Antibody substitutions at the interface with Cphy_2398

The target is UPF0102 protein Cphy_2398 from Lachnoclostridium phytofermentans: MNKKVEGLTKETEAANYLSEQGYQILARNYRCRLGEIDIVARENGYLVFVEVKYRTNVEKGFPEEAITIQKQRRITNTAKYYLLVNRLPESTPCRFDVVVMLKEEIRLIKNAFDAYGS

The starting antibody Fv, numbered sequentially along each chain, is: VH: EVQLVQSGAEVKKPGSSVKVSCKASGGTFSYHYYSWVRQAPGQGLEWMGAILPLFGATNYAQKFQGRVTITADESTSTAYMELSSLRSEDTAVYYCARRKFGTSHFDYWGQGTLVTVSS VL: NFMLTQPHSVSESPGKTVTISCTRSSGSIGSNFVQWYQQRPGSAPTTVIYEYSKRPSGVPDRFSGSIDSSSNSASLTISGLKTEDEADYYCQSTDSSLNEWIFGGGTKLTVL

In silico complex, binder last:
């Protein structure tokens, strides 16, 4: 319960931070059978799919550790489904960002990983 | 390394059909877009359509709608383009080309397949 | 669909600089990314520039791309020309309303 509530609070903080950085939030907690995406946004002509990572303890690894290949695959496939369902052109420029939160520090990593399969 | 290997050259009569194959290596076939682009002798490049094998989703250029069919076989990592009701102006080299999700350019191209349509 | 217009041919000497233009007929050049492909005789095209000005890994930095909103065009610039640069060059963009890929007519570069 506390971890789930804390996670939702952290995702809200991430969304607010992204708005302050000029992102237009389009969706949060987007889910389908293929996976889930924490935040979908538009920024500087890109459709941006954002993963929010948070840590309370640096000794378990750095917050900006790479998203696993399995997670990258699920995010990418969910993003493809998002374009299809929303009837967006296949040529829509897309990007995968990560928001890393450690305690009260927030870091935005643009282009954190390429679409899975590249 | 990613490679796109296409089927061999074909000579066809007007009114017939041709089906060209494009076999992809690299183990991620279903997650890329595969386009077909043709080039008539002495002319430029012309996009015909694309498929995303993961969903079987196709997108055809309006000029070719009704004549072109693009399919994919995930088990063999192969995309196919079939063009029907062939005319002499369909004589061209036909390329398959790969595109990553979220981009608008083609990062790998097949070697091309010459299709000659002659009476 | 909009059209992308390129000069039919350009020529220049080794060591010099050449610029190939790509003019969009309707809508803004800035609305959809422009890519550039090199095609040597008998070979498939290869990407030399994508997203206006980005180079794929392995493409020399003497290849550069730009756009100019006032002329509604993109440009491929090749400095320090080498004889191996002799090829056909195509610009490409996308038409978002039709969900189609649009190529320019191509430019033959001769290195004399």
């Amino acid at each position: 319960m506390n971890k789930k509530v804390e996670g939702l609070t952290k995702e809200t903080e991430a969304a607010n931070y992204l708005s302050e950085q000029g992102y237009q939030i389009l969706a949060r907690n987007y889910r389908c059978r293929l996976g889930e995406i924490d935040i979908v946004a538009r920024e500087n002509g890109y459709l941006v799919f954002v993963e929010v990572k948070y840590r309370t303890n640096v000794e378990k690894g750095f917050p900006e550790e790479a998203i696993t290949i399995q997670k990258q695959r699920r995010i990418t496939n969910t993003a493809k489904y998002y374009l299809l369902v929303n009837r967006l052109p296949e040529s829509t420029p897309c990007r995968f960002d990560v928001v890393v939160m450690l305690k009260e520090e927030i870091r935005l990593i643009k282009n954190a990983f390429d679409a899975y399969g590249s | 390394e990613v490679q796109l290997v296409q089927s061999g050259a074909e000579v066809k009569k007007p009114g017939s059909s041709v089906k060209v194959s494009c076999k992809a290596s690299g183990g991620t076939f279903s997650y890329h877009y595969y386009s077909w682009v043709r080039q008539a002798p002495g002319q430029g490049l012309e996009w015909m359509g694309a498929i995303l094998p993961l969903f079987g989703a196709t997108n055809y250029a309006q000029k070719f709608q009704g004549r072109v069919t693009i399919t994919a076989d995930e088990s063999t990592s192969t995309a196919y383009m079939e063009l029907s009701s062939l005319r002499s102006e369909d004589t061209a080299v036909y390329y398959c080309a790969r595109r990553k999700f979220g981009t608008s350019h083609f990062d790998y191209w097949g070697q091309g397949t010459l299709v000659t349509v002659s009476s | 669909n909009f059209m992308l217009t390129q000069p039919h041919s350009v020529s220049e000497s080794p060591g010099k600089t050449v610029t190939i233009s790509c003019t969009r007929s309707s809508g803004s050049i800035g609305s959809n990314f422009v890519q550039w492909y090199q095609q040597r005789p008998g070979s498939a095209p290869t990407t030399v520039i994508y997203e206006y000005s980005k180079r794929p890994s392995g493409v020399p930095d003497r290849f550069s791309g730009s756009i100019d909103s006032s002329s509604n065009s993109a440009s491929l610039t090749i400095s320090g020309l080498k004889t191996e640069d002799e090829a056909d060059y195509y610009c490409q963009s996308t038409d978002s309303s039709l969900n189609e890929w649009i190529f320019g007519g191509g430019t033959k570069l001769t290195v004399l």

All structures and effects on binding here are computed predictions, not measurements.

What happens on changing heavy-chain leucine 52 to phenylalanine, in CDR-H2? The design probably ranks lower, so the parent sequence stays. Either side chain rests against target Lys80, but heavy-chain Leu54 and Phe55 lose contact with target Asn77 and Tyr81, respectively. The larger ring may displace its neighbours.

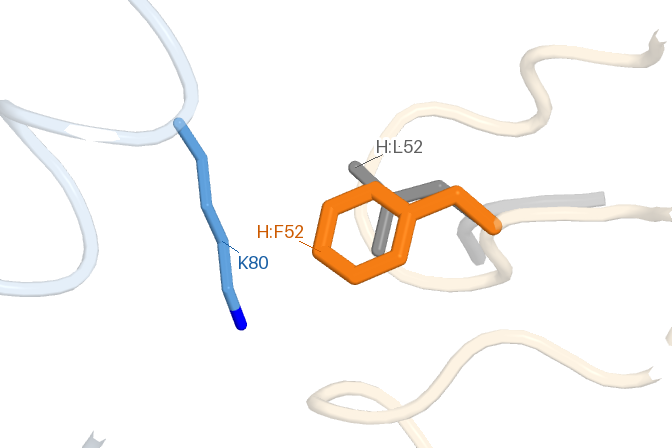
Heavy-chain leucine 52 to phenylalanine beside target Lys80, with the old side chain gray, the new one orange and target residues blue. Throughout, dashed lines are the polar contacts of just the one model drawn; only those that persist from model to model count as bonds in the text.

How does heavy-chain phenylalanine 55 to tyrosine fare in the same loop? Predicted affinity falls sharply. Phe55 nestles among target Leu34, Lys80, Tyr81 and Leu84. The variant cannot be placed reliably, but burying a hydroxyl in this largely nonpolar patch may be costly.

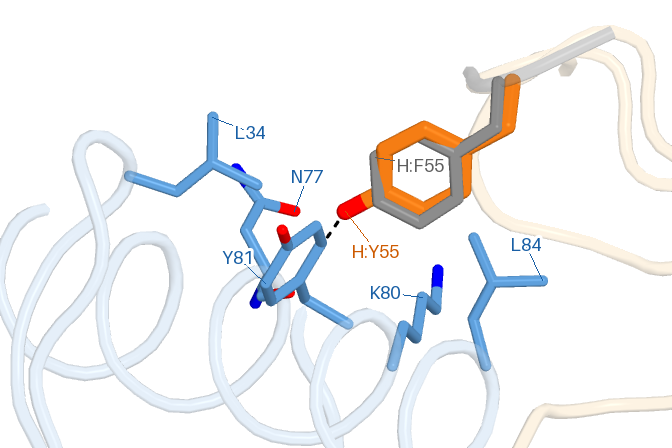
Heavy-chain phenylalanine 55 to tyrosine, with target Leu34, Asn77, Lys80, Tyr81 and Leu84.

What about light-chain serine 96 to methionine, in CDR-L3? This design ranks much lower. Serine only grazes target Pro89 and Ser91, whereas methionine lies against Pro89. However, heavy-chain Asn59 loses its hydrogen bond to target Glu90, suggesting that the added bulk disturbs nearby polar contacts.

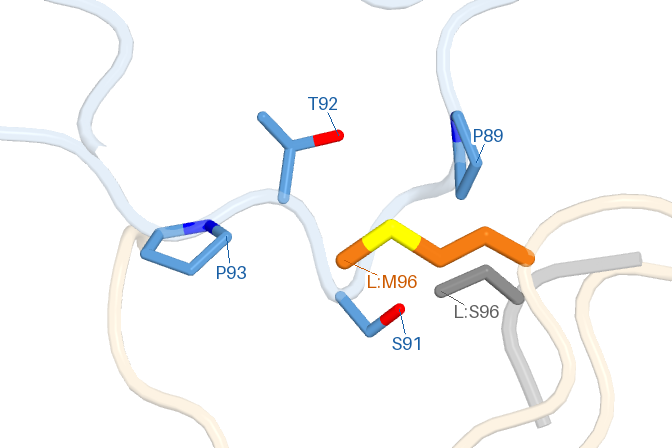
Light-chain serine 96 to methionine, with target Pro89, Ser91, Thr92 and Pro93.

What follows from combining heavy-chain tyrosine 33 to lysine, heavy-chain glycine 102 to isoleucine and light-chain threonine 94 to histidine? The design is predicted to bind far more weakly. In the parent sequence, these positions meet target Glu90, the Cys94 backbone and Ser91, respectively. Crowding at the glycine is plausible, but no dependable structure emerges and no substitution can be singled out.

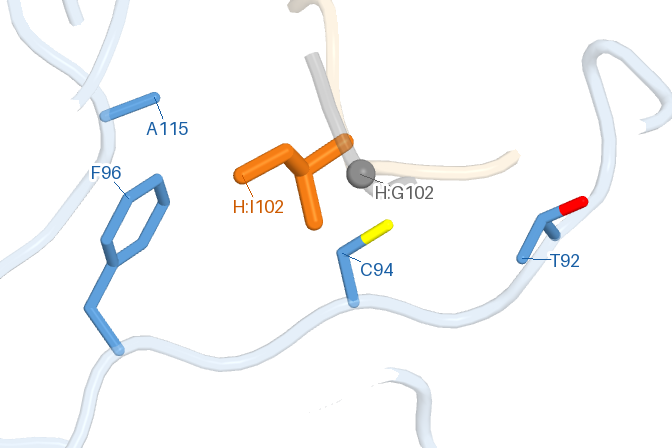
Heavy-chain glycine 102 to isoleucine, with target Thr92, Cys94, Phe96 and Ala115.

How do heavy-chain histidine 32 to leucine, heavy-chain phenylalanine 55 to lysine and light-chain tryptophan 101 to glutamine perform together? They are expected to reduce affinity greatly. The histidine hydrogen-bonds to the backbone of target Gly117, the phenylalanine covers the nonpolar patch, and the tryptophan lies against target Glu90 and Ser91. The new arrangement is uncertain, though trading two aromatic side chains for polar ones probably sacrifices packing.

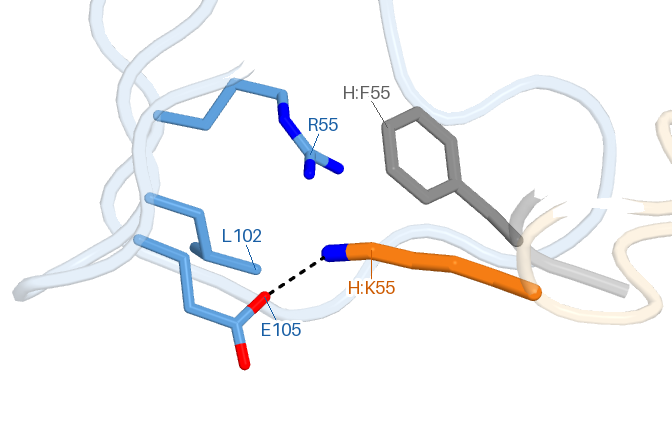
Heavy-chain phenylalanine 55 to lysine, with the old binder overlaid on the new pose near target Arg55, Leu102 and Glu105.

And heavy-chain leucine 52 to glutamine, heavy-chain arginine 99 to tyrosine and light-chain threonine 94 to tyrosine? The combination ranks far lower, with no trustworthy pose. Tyrosine cannot reproduce the arginine's salt bridge to target Glu90. The other positions normally touch target Lys80 and Ser91, so they may share the blame.

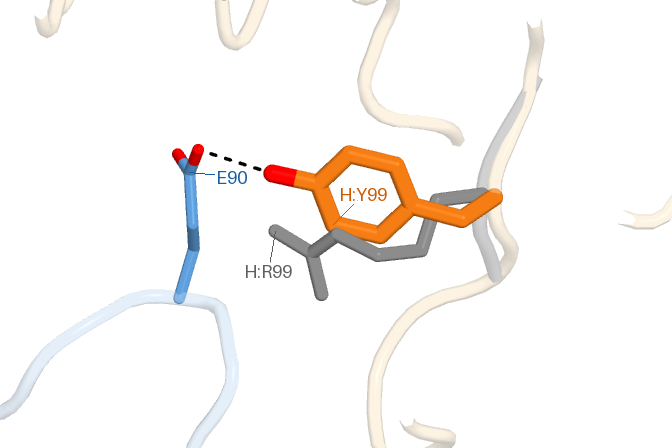
Heavy-chain arginine 99 to tyrosine, with target Glu90.

What comes of heavy-chain tyrosine 31 to glutamate, heavy-chain leucine 54 to isoleucine and light-chain serine 96 to aspartate? Predicted affinity rises, and all three enter the parent sequence. In CDR-H1, position 31 gives up target Tyr116 and forms a salt bridge with target Arg73. Heavy-chain position 54 shifts from target Asn77 to Arg33 and Leu34, while light-chain Asp96 touches target Pro89 and hydrogen-bonds to Ser91. Both acidic groups thus find partners, although the individual contributions cannot be separated.

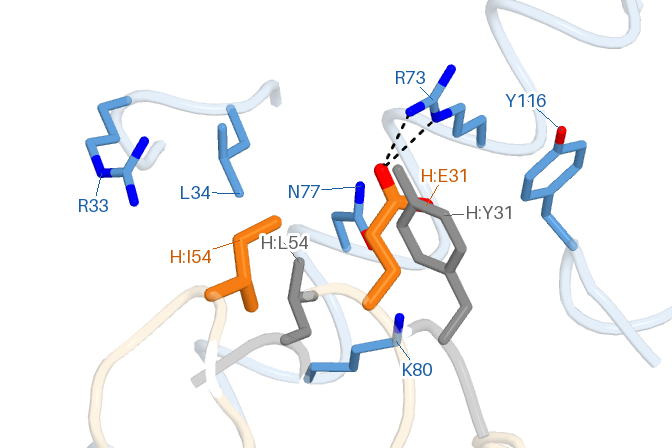
Heavy-chain tyrosine 31 to glutamate and leucine 54 to isoleucine, with target Arg33, Leu34, Arg73, Asn77 and Tyr116.

Where does heavy-chain glutamate 31 to phenylalanine place the design? It ranks far lower than the new parent sequence. The ring contacts target Tyr116, as tyrosine does, but the salt bridge to Arg73 disappears. This position may prefer a flexible polar side chain.

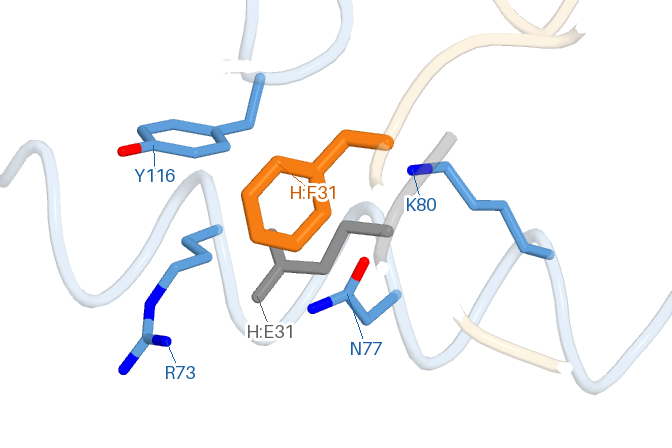
Heavy-chain glutamate 31 to phenylalanine, with target Arg73, Asn77, Lys80 and Tyr116.

What does heavy-chain threonine 28 to isoleucine do nearby? It is predicted to be slightly helpful and is carried forward. Threonine only brushes target Arg73 and Tyr116, while isoleucine packs against Arg73, perhaps helped by its larger nonpolar surface. Heavy-chain Glu31 also gains a hydrogen bond to target Asn77.

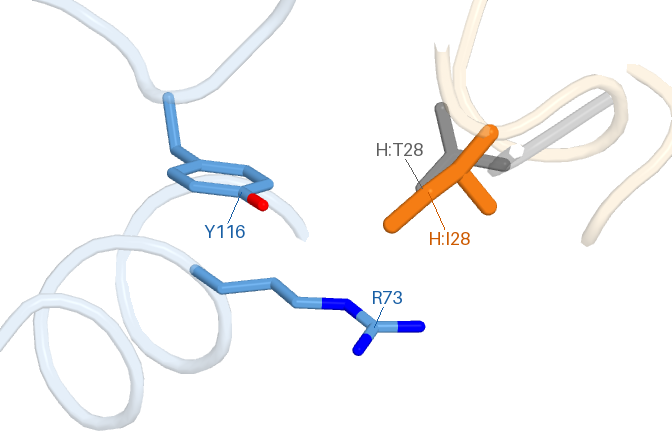
Heavy-chain threonine 28 to isoleucine, with target Arg73 and Tyr116.

How does heavy-chain glutamate 31 to glutamine compare? The design is predicted to bind more tightly and becomes the parent sequence. The salt bridge to target Arg73 goes, but the neutral amide hydrogen-bonds to target Asn77 and Lys80, and the residue packs against Tyr116 and Gly117. Heavy-chain Ile28 also leaves Arg73 and pairs its backbone with that of target Gly117. These contacts appear to outweigh the lost charge pair.

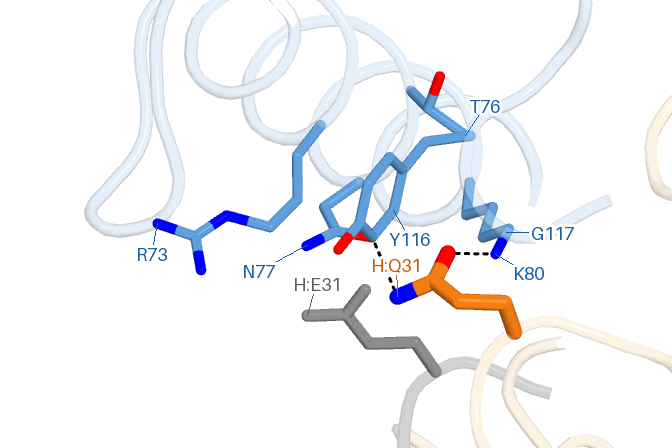
Heavy-chain glutamate 31 to glutamine, with target Arg73, Asn77, Lys80, Tyr116 and Gly117.

What is the effect of heavy-chain histidine 32 to serine? It is predicted to be harmless, ranking about the same, and is not kept. By now histidine only skims target Gly117 and Ser118, and serine likewise skims Gly117, so there seems little to lose.

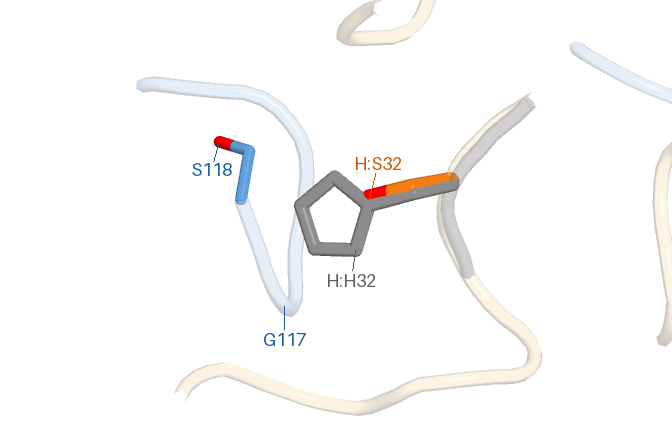
Heavy-chain histidine 32 to serine, with target Gly117 and Ser118.

How does CDR-L3 respond to light-chain asparagine 99 to leucine? Predicted affinity falls steeply. Asparagine hydrogen-bonds to the backbone of target Glu90. Leucine is similar in size but has no polar side-chain group, and its contact with target Pro89 apparently cannot compensate.

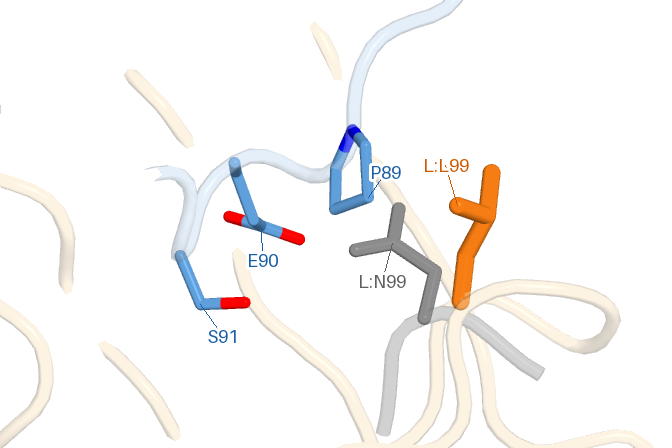
Light-chain asparagine 99 to leucine, with target Pro89, Glu90 and Ser91.

What about light-chain phenylalanine 33 to tyrosine, in CDR-L1? The design ranks slightly lower. Both rings sit against target Pro93, and the hydroxyl adds a hydrogen bond to target Tyr46. The contacts do not explain the small decline.

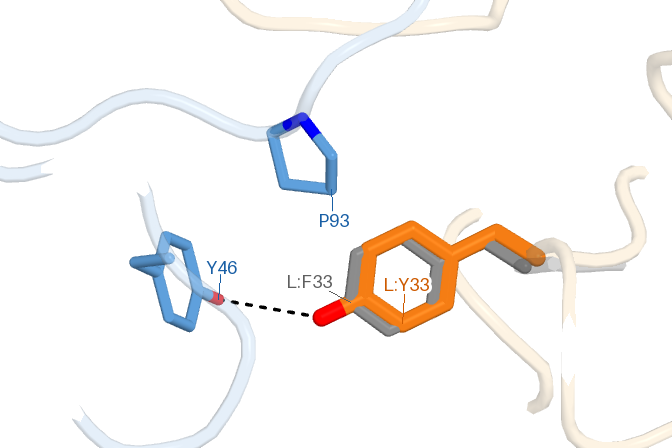
Light-chain phenylalanine 33 to tyrosine, with target Tyr46 and Pro93.

What happens with heavy-chain glycine 102 to threonine, in CDR-H3? It is expected to reduce affinity greatly. Threonine keeps the backbone hydrogen bond to target Cys94 and adds packing against Cys94 and Phe96. Yet heavy-chain Arg99 loses its salt bridge to target Glu90, and heavy-chain Phe101 loses contact with target Ala115. Making room for a side chain may distort the loop.

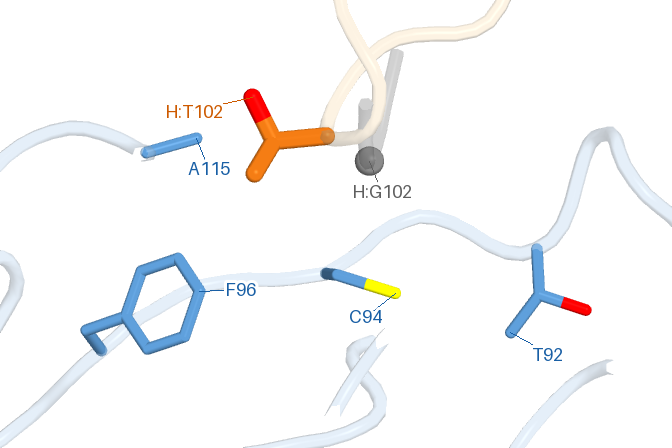
Heavy-chain glycine 102 to threonine, with target Thr92, Cys94, Phe96 and Ala115.

How does returning heavy-chain isoleucine 54 to leucine turn out? Predicted affinity is essentially unchanged, and isoleucine stays. Both isomers touch target Asn77, so their different branching seems unimportant in this parent sequence.

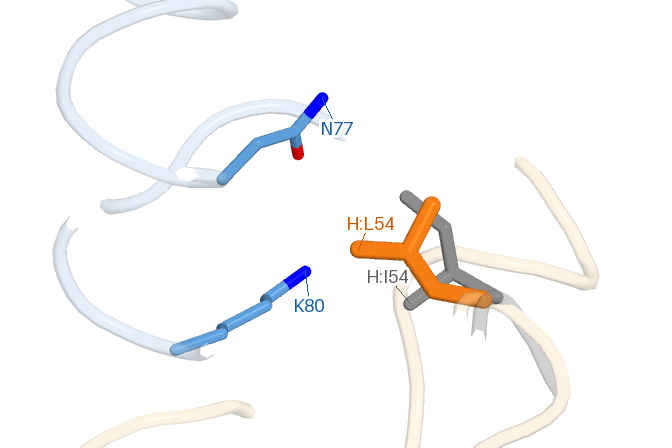
Heavy-chain isoleucine 54 to leucine, with target Asn77 and Lys80.

What results from heavy-chain isoleucine 28 to threonine, heavy-chain glutamine 31 to glutamate and light-chain proline 56 to phenylalanine? The design is predicted to bind much more weakly. Glutamate regains the salt bridge to target Arg73, but both heavy-chain positions let go of target Gly117. Light-chain position 56 makes no lasting contact either way. This points toward the CDR-H1 changes without isolating them.

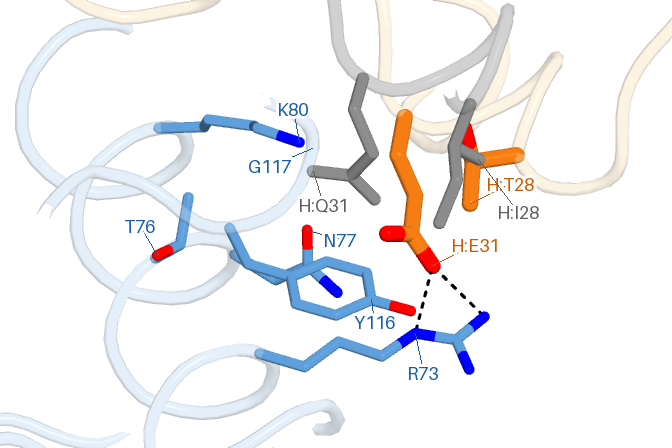
Heavy-chain glutamine 31 to glutamate and isoleucine 28 to threonine, with target Arg73, Asn77, Lys80, Tyr116 and Gly117.

And heavy-chain glutamine 31 to glutamate with heavy-chain threonine 103 to lysine and light-chain serine 53 to asparagine? Together they are predicted to be very harmful. Glutamate again turns to target Arg73, and heavy-chain Ile28 leaves target Tyr116 and Gly117. Heavy-chain position 103 loses its faint contact with target Glu90 and Ser91, while light-chain position 53 remains unengaged. The recurring CDR-H1 shift is suggestive, though any of the three could contribute.

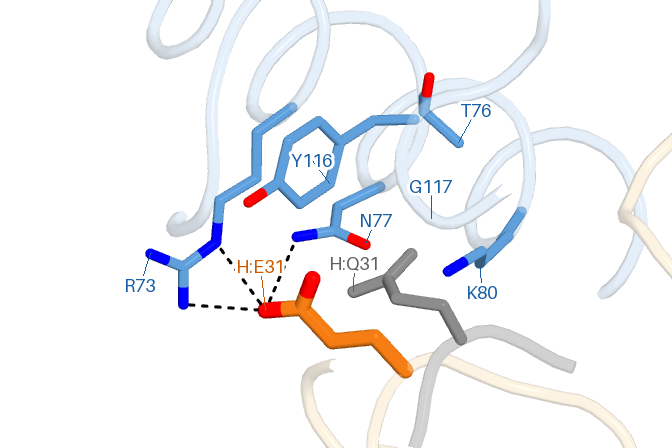
Heavy-chain glutamine 31 to glutamate, with target Arg73, Asn77, Lys80, Tyr116 and Gly117.

Where does heavy-chain glycine 102 to phenylalanine rank? It ranks far lower, and the complex cannot be modelled with confidence. Glycine bonds backbone to backbone with target Cys94, an approach that probably leaves no space for a ring. The threonine and isoleucine designs fit this reading.

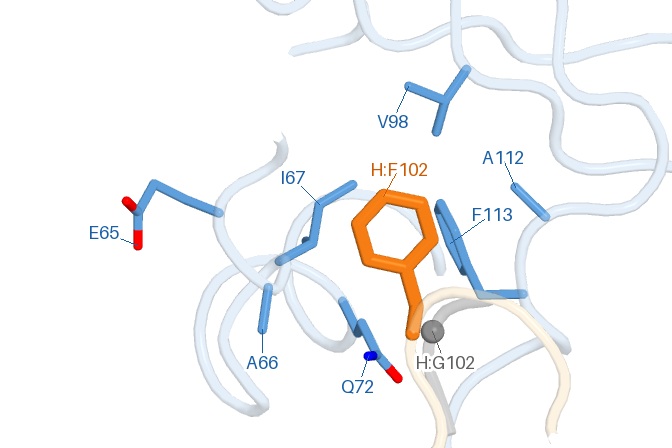
Heavy-chain glycine 102 to phenylalanine, with the old binder overlaid on the new pose near target Glu65, Ile67, Gln72 and Phe113.

What does heavy-chain isoleucine 28 to threonine do alone? Predicted affinity falls slightly, so isoleucine is retained. Threonine still hydrogen-bonds to target Gly117, but loses the backbone-to-backbone pairing and the packing against target Tyr116. The larger nonpolar residue seems a marginally better fit.

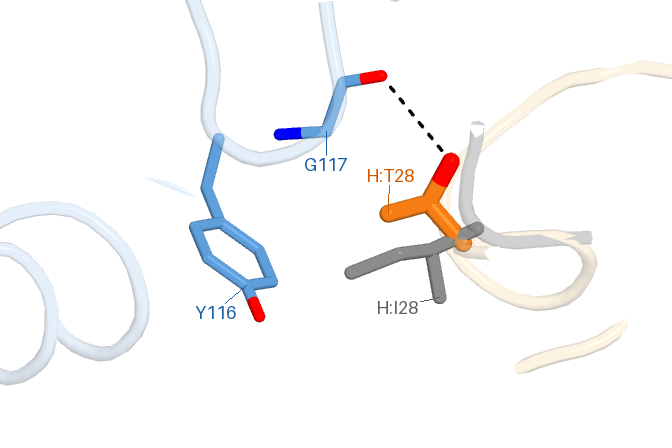
Heavy-chain isoleucine 28 to threonine, with target Tyr116 and Gly117.

The best design carries heavy-chain Ile28, Gln31 and Ile54 with light-chain Asp96. It ranks far higher than the start, and its interface is predicted with confidence. Its sequence is: VH: EVQLVQSGAEVKKPGSSVKVSCKASGGIFSQHYYSWVRQAPGQGLEWMGAILPIFGATNYAQKFQGRVTITADESTSTAYMELSSLRSEDTAVYYCARRKFGTSHFDYWGQGTLVTVSS VL: NFMLTQPHSVSESPGKTVTISCTRSSGSIGSNFVQWYQQRPGSAPTTVIYEYSKRPSGVPDRFSGSIDSSSNSASLTISGLKTEDEADYYCQSTDDSLNEWIFGGGTKLTVL

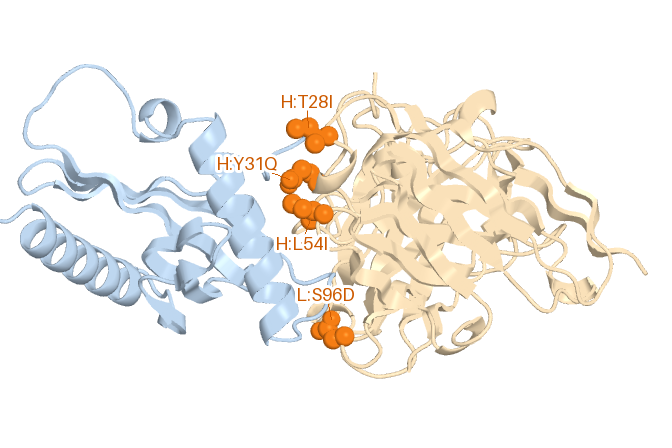
The whole final complex, with the target pale blue, the binder pale orange and side chains that differ from the start as orange spheres.

The predictions favor a binder that combines aromatic packing with well-placed polar groups. Heavy-chain Phe55 covers the patch around target Leu34, Tyr81 and Leu84. Heavy-chain Phe101, never varied here, sits among target Phe49, Leu83 and Phe96, while neighbouring heavy-chain Gly102 reaches the backbone of target Cys94. Target Glu90 is met by a positive charge at heavy-chain Arg99 and by amides at heavy-chain Asn59 and light-chain Asn99. In CDR-H1, the preference is for neutral, polar Gln31 and, mildly, nonpolar Ile28, both against target Tyr116 and Gly117. Heavy-chain position 32 tolerates serine, and 54 accepts leucine or isoleucine.

The predictions argue against adding a side chain at heavy-chain 102, a polar group at heavy-chain 55, or a ring at heavy-chain 31 and probably 52. They also disfavor hydrophobic replacements at light-chain 96 and 99, where short polar side chains rank higher.